The starting design is a 73-residue minibinder that lays its third helix across a bacterial carrier domain-containing protein, supported by its first helix and N-terminal loop.

Target: MNERELIAGFIQELINEPVSDHASNLFEQGFLTSLDVLDLLAFLENTFGLEISEEDVDMESFGTIDGLVGLVERKRNLGVRQ

Starting design: MRKRRRKGYSEKALRLEAAYLNGDPEEIKEVLEELSEKRVKLLLLIAEELDPDAEEIIRILREILEERRKEKQ

Predicted starting complex, target first:
């Protein structure tokens, strides 16, 4: 099971809808709202052992499944560097 | 029809959703005040950057941060 599968599965469970287009902006589409962010942050931190900081947040990273996958890959590389 | 966020997700997230549906800023603030300052700042940033309908949440998060700043005096 890879990072994309984990993230896509979580997002689909969170919004209770399938998401076939991993590049679609989930906030723009109305599928995600600020109410969902607490659960999303906890998922990312607990599942991947990461710490999300303000530097990690932007429209390209948090609005799409593709962006979240890239964020996780980047953060795991930085964690290994430590 | 029961497929909701019931998988032991935090009571806080469920309370926040309920408070938001009631439309009561005081209830929303009560839930958000339980968050750490780091979590409040992250939520504020994400709401400001990504959620076109987050005006009320943003206002409340800003109030919480300002109140916490004053309490440090």
């Amino acid at each position: 099971m890879n990072e994309r599968e984990l993230i896509a599965g979580f997002i689909q469970e969170l919004i209770n809808e399938p998401v076939s287009d991993h590049a679609s902006n989930l906030f723009e589409q109305g599928f995600l709202t600020s109410l969902d962010v607490l659960d999303l942050l906890a998922f990312l931190e607990n599942t991947f052992g990461l710490e999300i900081s303000e530097e990690d947040v932007d429209m390209e990273s948090f609005g799409t499944i593709d962006g979240l996958v890239g964020l996780v890959e980047r953060k795991r590389n930085l964690g290994v560097r430590q | 029809m029961r497929k909701r966020r019931r998988k032991g997700y935090s009571e806080k997230a469920l309370r926040l959703e309920a408070a938001y549906l009631n439309g009561d800023p005081e209830e929303i603030k009560e839930v958000l005040e339980e968050l750490s300052e780091k979590r409040v700042k992250l939520l504020l940033l994400i709401a400001e950057e990504l959620d076109p309908d987050a005006e009320e949440i943003i206002r409340i998060l800003r109030e919480i941060l300002e109140e916490r700043r004053k309490e440090k005096q």

All structures and binding outcomes here are computed, and none has been tested experimentally. Binder I46 and L50 cover a hydrophobic patch around target V37, M59 and F62, while binder K38 and R39 pair with target E51 and E45, respectively. Below, residues belong to the binder unless marked as the target's, and each variant is made from the best design so far, called the working design.

## Variant 1: K7N, S10T, I46A

K7 forms a salt bridge with target E13, S10 grazes target D39, and I46 rests on target V37, L41, V57 and F62. Together, the mutations amount to a predicted upgrade in binding and are carried forward. N7 hydrogen-bonds to the backbone of target E13, and T10 to target D39, which may offset A46 retaining only target V37.

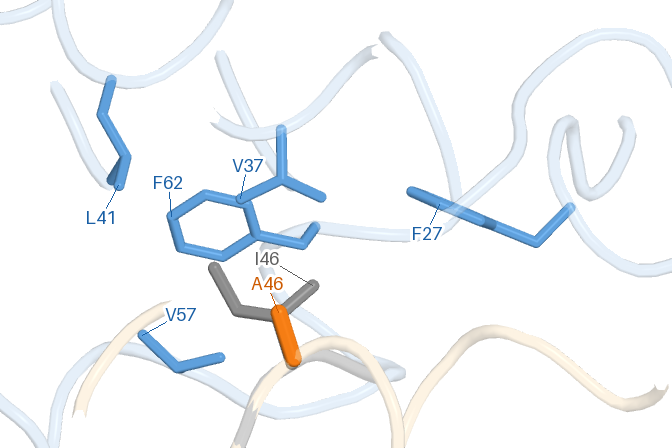
I46A beside target V37, L41, V57 and F62, with the old side chain gray, the new one orange and target residues blue. In every panel, a dashed line is a polar contact in that particular model; the text goes by what most predictions agree on, which may be fewer bonds.

## Variant 2: Y9P, K41R, E49L

Y9 contacts target F10 and D39, also bonding to the latter through its backbone; K41 skims target E54, and E49 target V57 and M59. These mutations produce weaker predicted binding and are dropped. P9 only brushes target D39, while R41 and L49 remain peripheral. Proline lacks both an aromatic ring and a backbone NH, a plausible source of the loss.

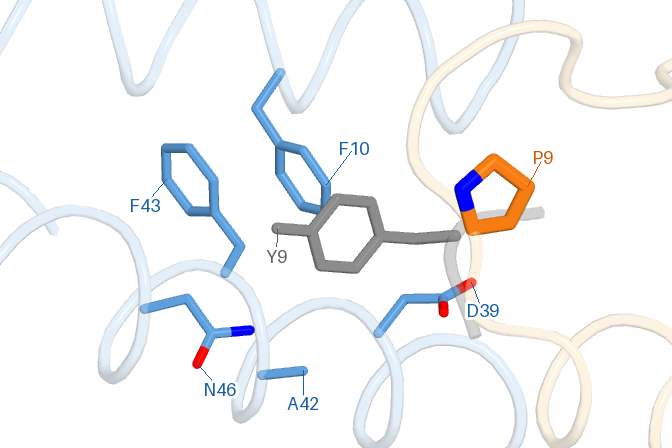
Y9P near target F10, D39 and F43.

## Variant 3: A13G

A13, in the first helix, lightly touches target L35, L38 and D39. Predicted affinity improves, and G13 joins the working design. Glycine makes little contact itself, but Y9 gains target F43, L32 target L35, and L50 target D58. Removing the methyl group may let the binder settle closer.

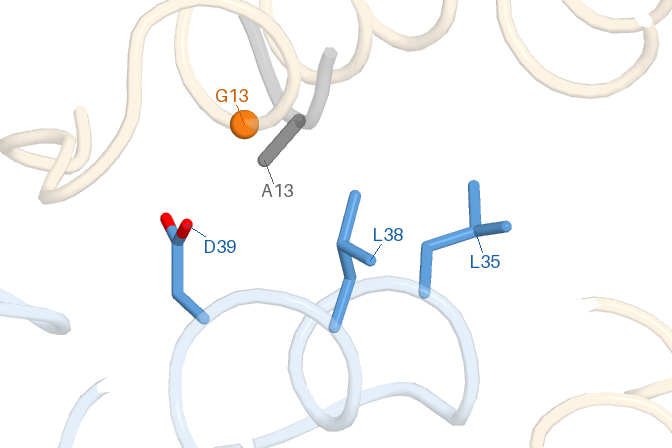
A13G opposite target L35, L38 and D39.

## Variant 4: L43N, A46I, E49L, K72R

L43 lies against target V37 and L38, and A46 against target V37; E49 skims target V57 and M59, and K72 has no stable partner. With these mutations, the binder is expected to outbind the working design, so all are kept.

N43 adds a hydrogen bond to the backbone of target L38, I46 recovers target L41, V57 and F62, and L49 meets target D58 and M59. R72 remains unengaged. Fuller hydrophobic coverage and the new bond probably help, though their contributions cannot be separated.

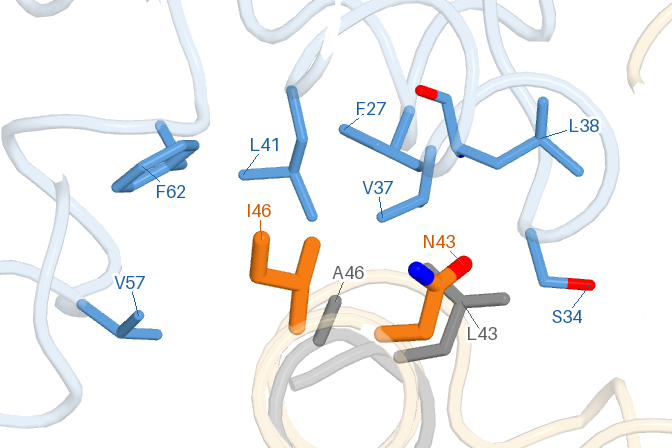
A46I and L43N against target V37, L38, L41, V57 and F62.

## Variant 5: K38E, K41R, L49M, L50F

K38 pairs with target E45 and E51 and bonds to the backbone of target I52. K41 contacts target E54, while L49 and L50 cover the patch around target M59. Following these mutations, modelled binding is reduced, and they are discarded. R41, M49 and F50 retain their partners, but E38 has none, making charge reversal the likeliest cause.

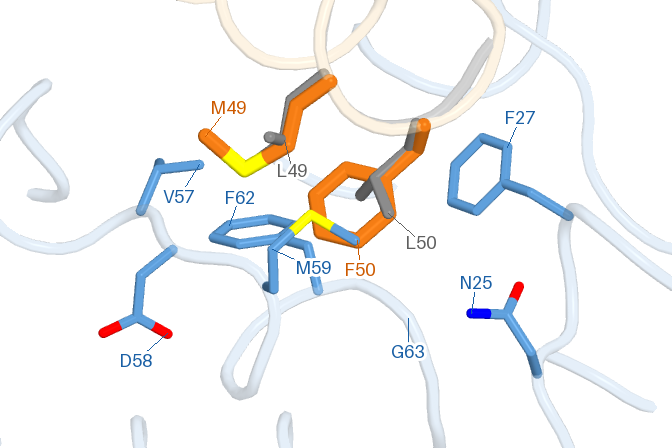
L50F and L49M around target F27, D58, M59 and F62.

## Variant 6: N7L, T10N, G13N, L49T

N7 hydrogen-bonds to target E13, L14 and N16, and T10 to target D39; G13 sits near target L38 and D39, and L49 on target D58 and M59. The set is a large predicted downgrade and is not kept. Although N13 bonds to target D39, L7 and N10 lose their hydrogen bonds and T49 makes only glancing contact. A loosened N-terminal loop may explain much of this.

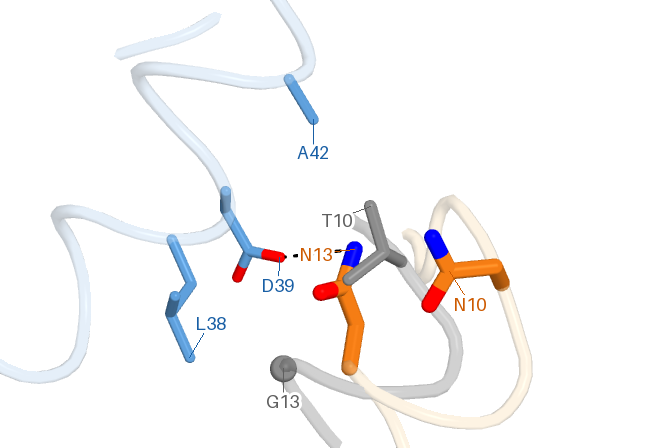
T10N and G13N beside target L38, D39 and A42.

## Variant 7: L42M

L42, in the third helix, nestles among target L41, I52, S53 and E54. The mutation yields weaker computed binding, so leucine stays. M42 keeps those neighbours and reaches target V57, but Y9 loses its backbone bond to target D39 and R6 its packing against target D36. The longer side chain may shift the binder's seating.

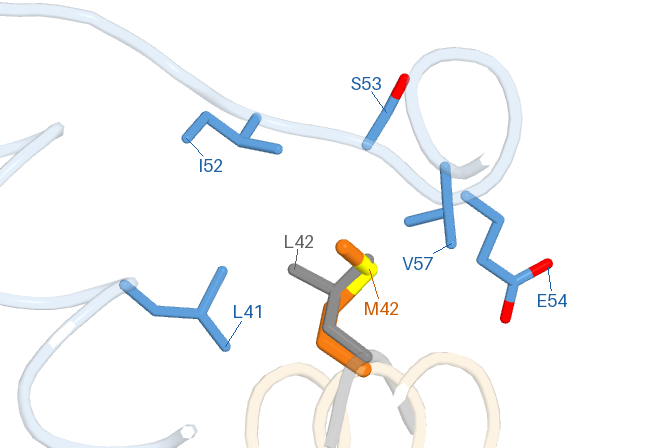
L42M among target L41, I52, S53, E54 and V57.

## Variant 8: L16K, K38S, K41F

L16 covers target L35 and L38, K38 bridges target E45 and E51, and K41 touches target E54. Predicted affinity is severely compromised, and the working design stands. The variant cannot be placed reliably, so its contacts are unknown. Putting a charge against leucines while removing salt bridges could account for the result.

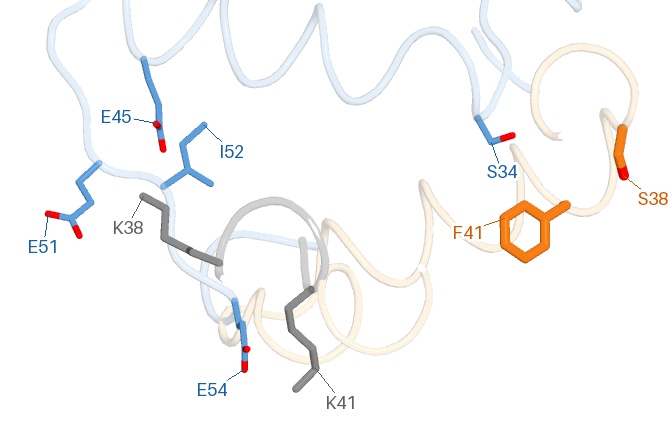
K38S and K41F overlaid on the working design's pose, near target E45, E51 and E54.

## Variant 9: N7Y, Y20L, A54G

N7 bonds to target E13, L14 and N16, Y20 leans on target L35, and A54 grazes target S34. A binder carrying these mutations is expected to fall far short of the working design, which is retained. No trustworthy arrangement emerges. Losing the asparagine's hydrogen bonds may matter, but no single mutation can be blamed.

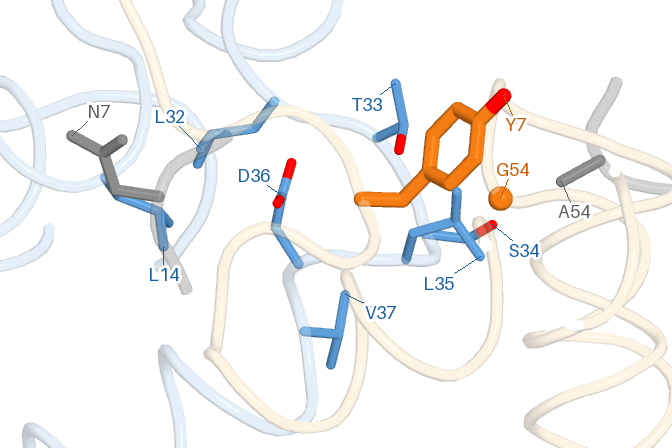
N7Y and A54G overlaid on the working design's pose, near target L14, S34 and D36.

## Variant 10: L32Y

L32, in the second helix, just reaches target L38. After mutation, predicted binding is essentially unaltered, and leucine is retained. Y32 brushes target S34, L35 and L38, with contacts both gained and lost elsewhere. This edge position seems to have room for a ring without benefiting from it.

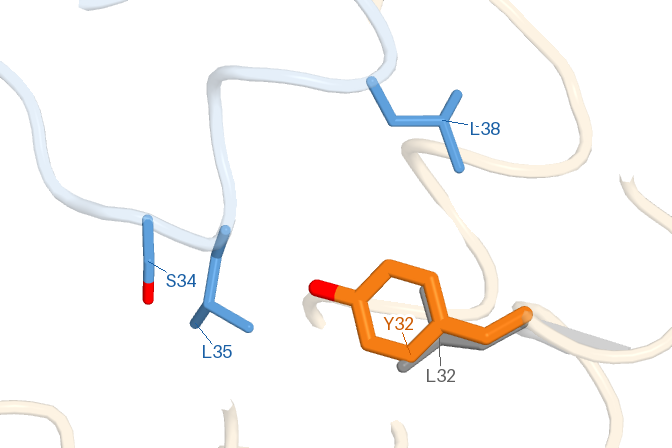
L32Y near target S34, L35 and L38.

## Variant 11: K38E

K38 engages target E45, E51 and the backbone of target I52. Alone, the reversal is a predicted downgrade and is set aside. E38 loses these interactions and places a negative charge near target E51. This suggests that the acidic patch favors a cation, and supports the interpretation of variant 5.

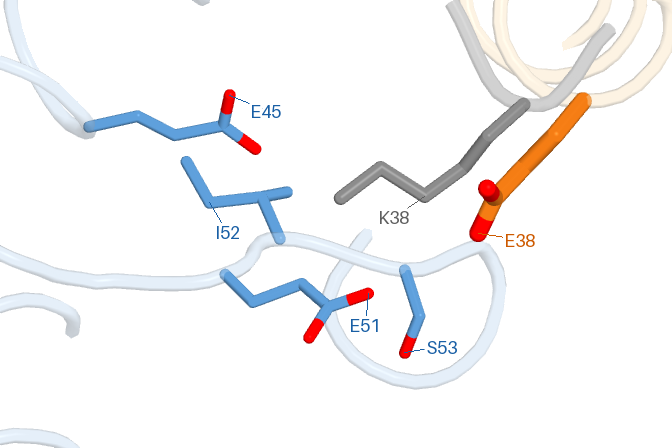
K38E facing target E45, E51 and I52.

## Variant 12: A47M

A47, in the third helix, makes marginal contact with target S34. Methionine produces weaker modelled binding and is not adopted. M47 presses against target S34 and V37, while I57 loses target S34. The added bulk may displace useful packing.

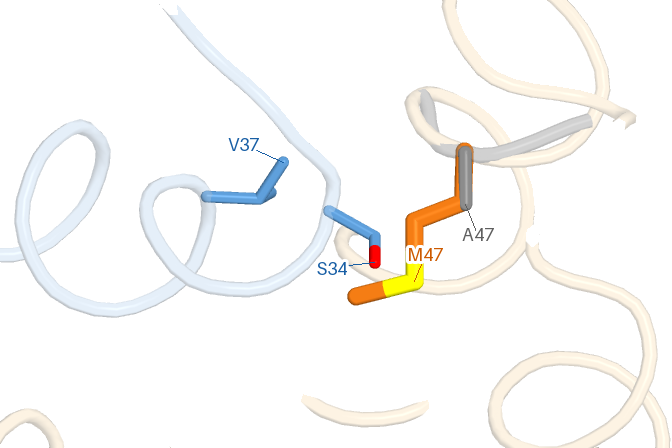
A47M beside target S34 and V37.

## Variant 13: R2V, L42I, N43A

R2 has no lasting contact, L42 sits between target L41 and the target's I52–E54 stretch, and N43 touches target V37 and bonds to target L38. Computed affinity falls sharply, leaving the working design unchanged. V2 grazes target G30, I42 loses target I52, and A43 loses the hydrogen bond and most packing. Both central positions probably contribute.

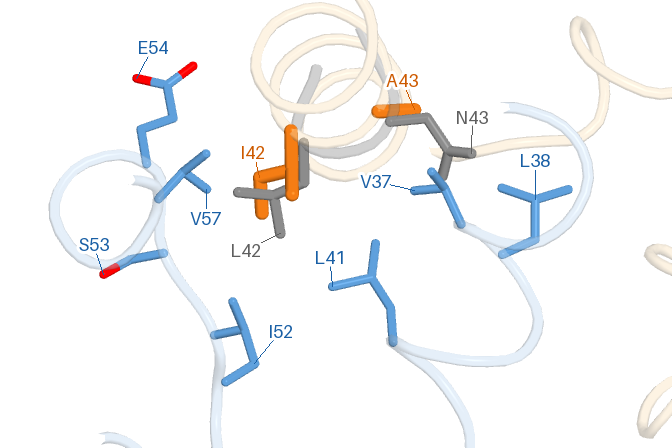
L42I and N43A near target V37, L38, L41 and I52.

## Variant 14: R2I, R39M, N43S

R2 is unengaged, R39 contacts target L41 and pairs with target E45, and N43 bonds to the backbone of target L38. With these mutations, the binder is predicted to underperform the working design, so they are dropped. I2 stays free, M39 keeps only the packing, and S43 skims target V37 and L41. The missing salt bridge and hydrogen bond are likely reasons.

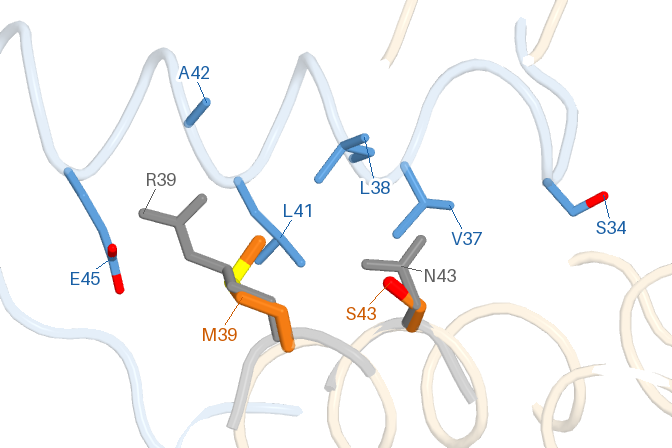
N43S and R39M near target L38, L41 and E45.

## Variant 15: N7T, L32I, L42S, L50K

N7 bonds around target L14, L32 grazes target L38, L42 adjoins target L41 and I52, and L50 covers target F27, M59, F62 and G63. Following these mutations, predicted binding is greatly reduced, and none is kept. The complex is too uncertain to assign contacts, although serine and lysine would plausibly suit these largely hydrophobic sites poorly.

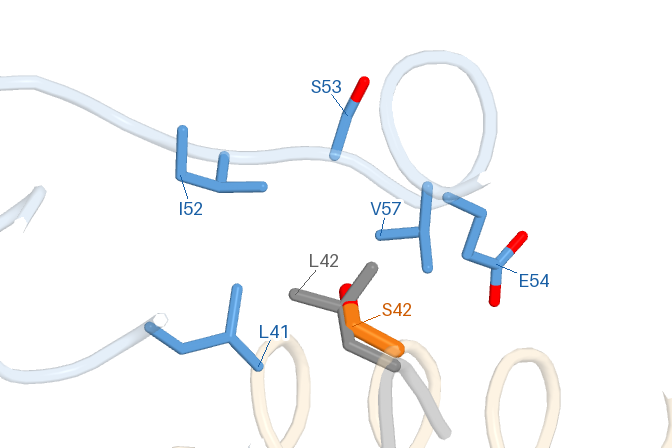
L42S with target L41, I52, S53 and E54.

## Variant 16: E17F, K38N, I46Y, A47Y

E17 lacks a stable partner, K38 pairs with target E45 and E51, I46 fits among target V37, L41, V57 and F62, and A47 skims target S34. The combination is a major predicted downgrade and is discarded. F17 and Y47 reach target L35, but N38 loses the salt bridges and Y46 trades target L41 for target M59. Lost charge pairing and aromatic crowding may outweigh the added contact.

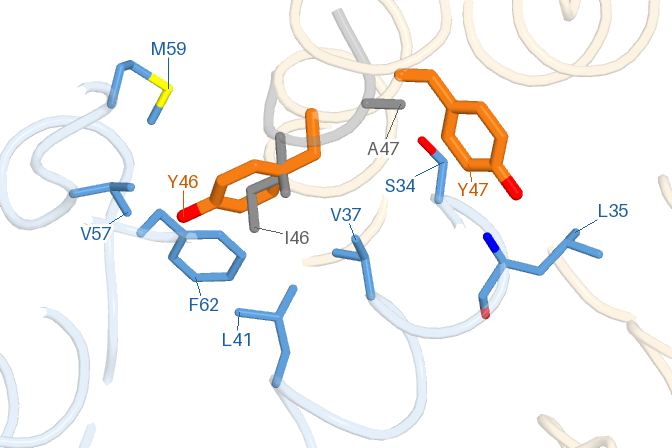
I46Y and A47Y against target S34, L35, V37, M59 and F62.

## What the target favors

The best design overall is variant 4, predicted to bind far better than the start through a confidently modelled interface. It carries K7N, S10T, A13G, L43N, E49L and K72R, with I46 restored.

Final design: MRKRRRNGYTEKGLRLEAAYLNGDPEEIKEVLEELSEKRVKLNLLIAELLDPDAEEIIRILREILEERRKERQ

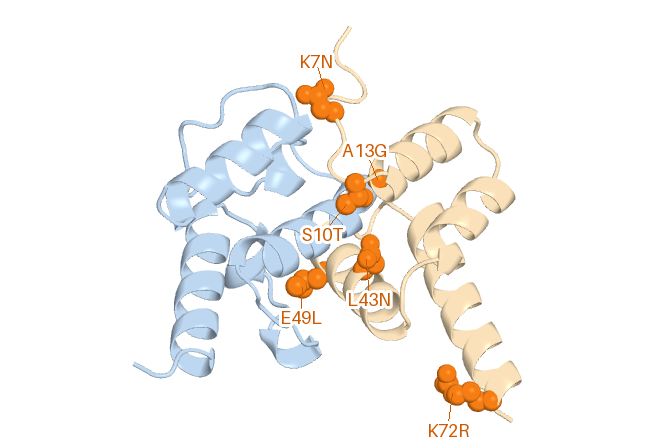
The final complex, with the target pale blue, the binder pale orange and side chains that differ from the start as orange spheres.

The predictions favor an aliphatic face on the third helix, with L42, I46, L49 and L50 covering the surface around target V37, L41, M59 and F62. Beside it, they favor positive K38 and R39 at the target's E45/E51 patch, and N43 bonding to the backbone of target L38. In the N-terminal loop, N7 and T10 supply hydrogen bonds and Y9 aromatic packing, while L16 and Y20 cover target L35 and D51 bonds to target S34.

Single mutations support glycine over alanine at position 13, lysine over glutamate at 38, leucine over methionine at 42, and alanine over methionine at 47; the other preferences rest on contacts and combined changes. The predictions disfavor negative charge near target E51, extra bulk at 47, polar replacements on the hydrophobic face and loss of the loop's hydrogen bonds.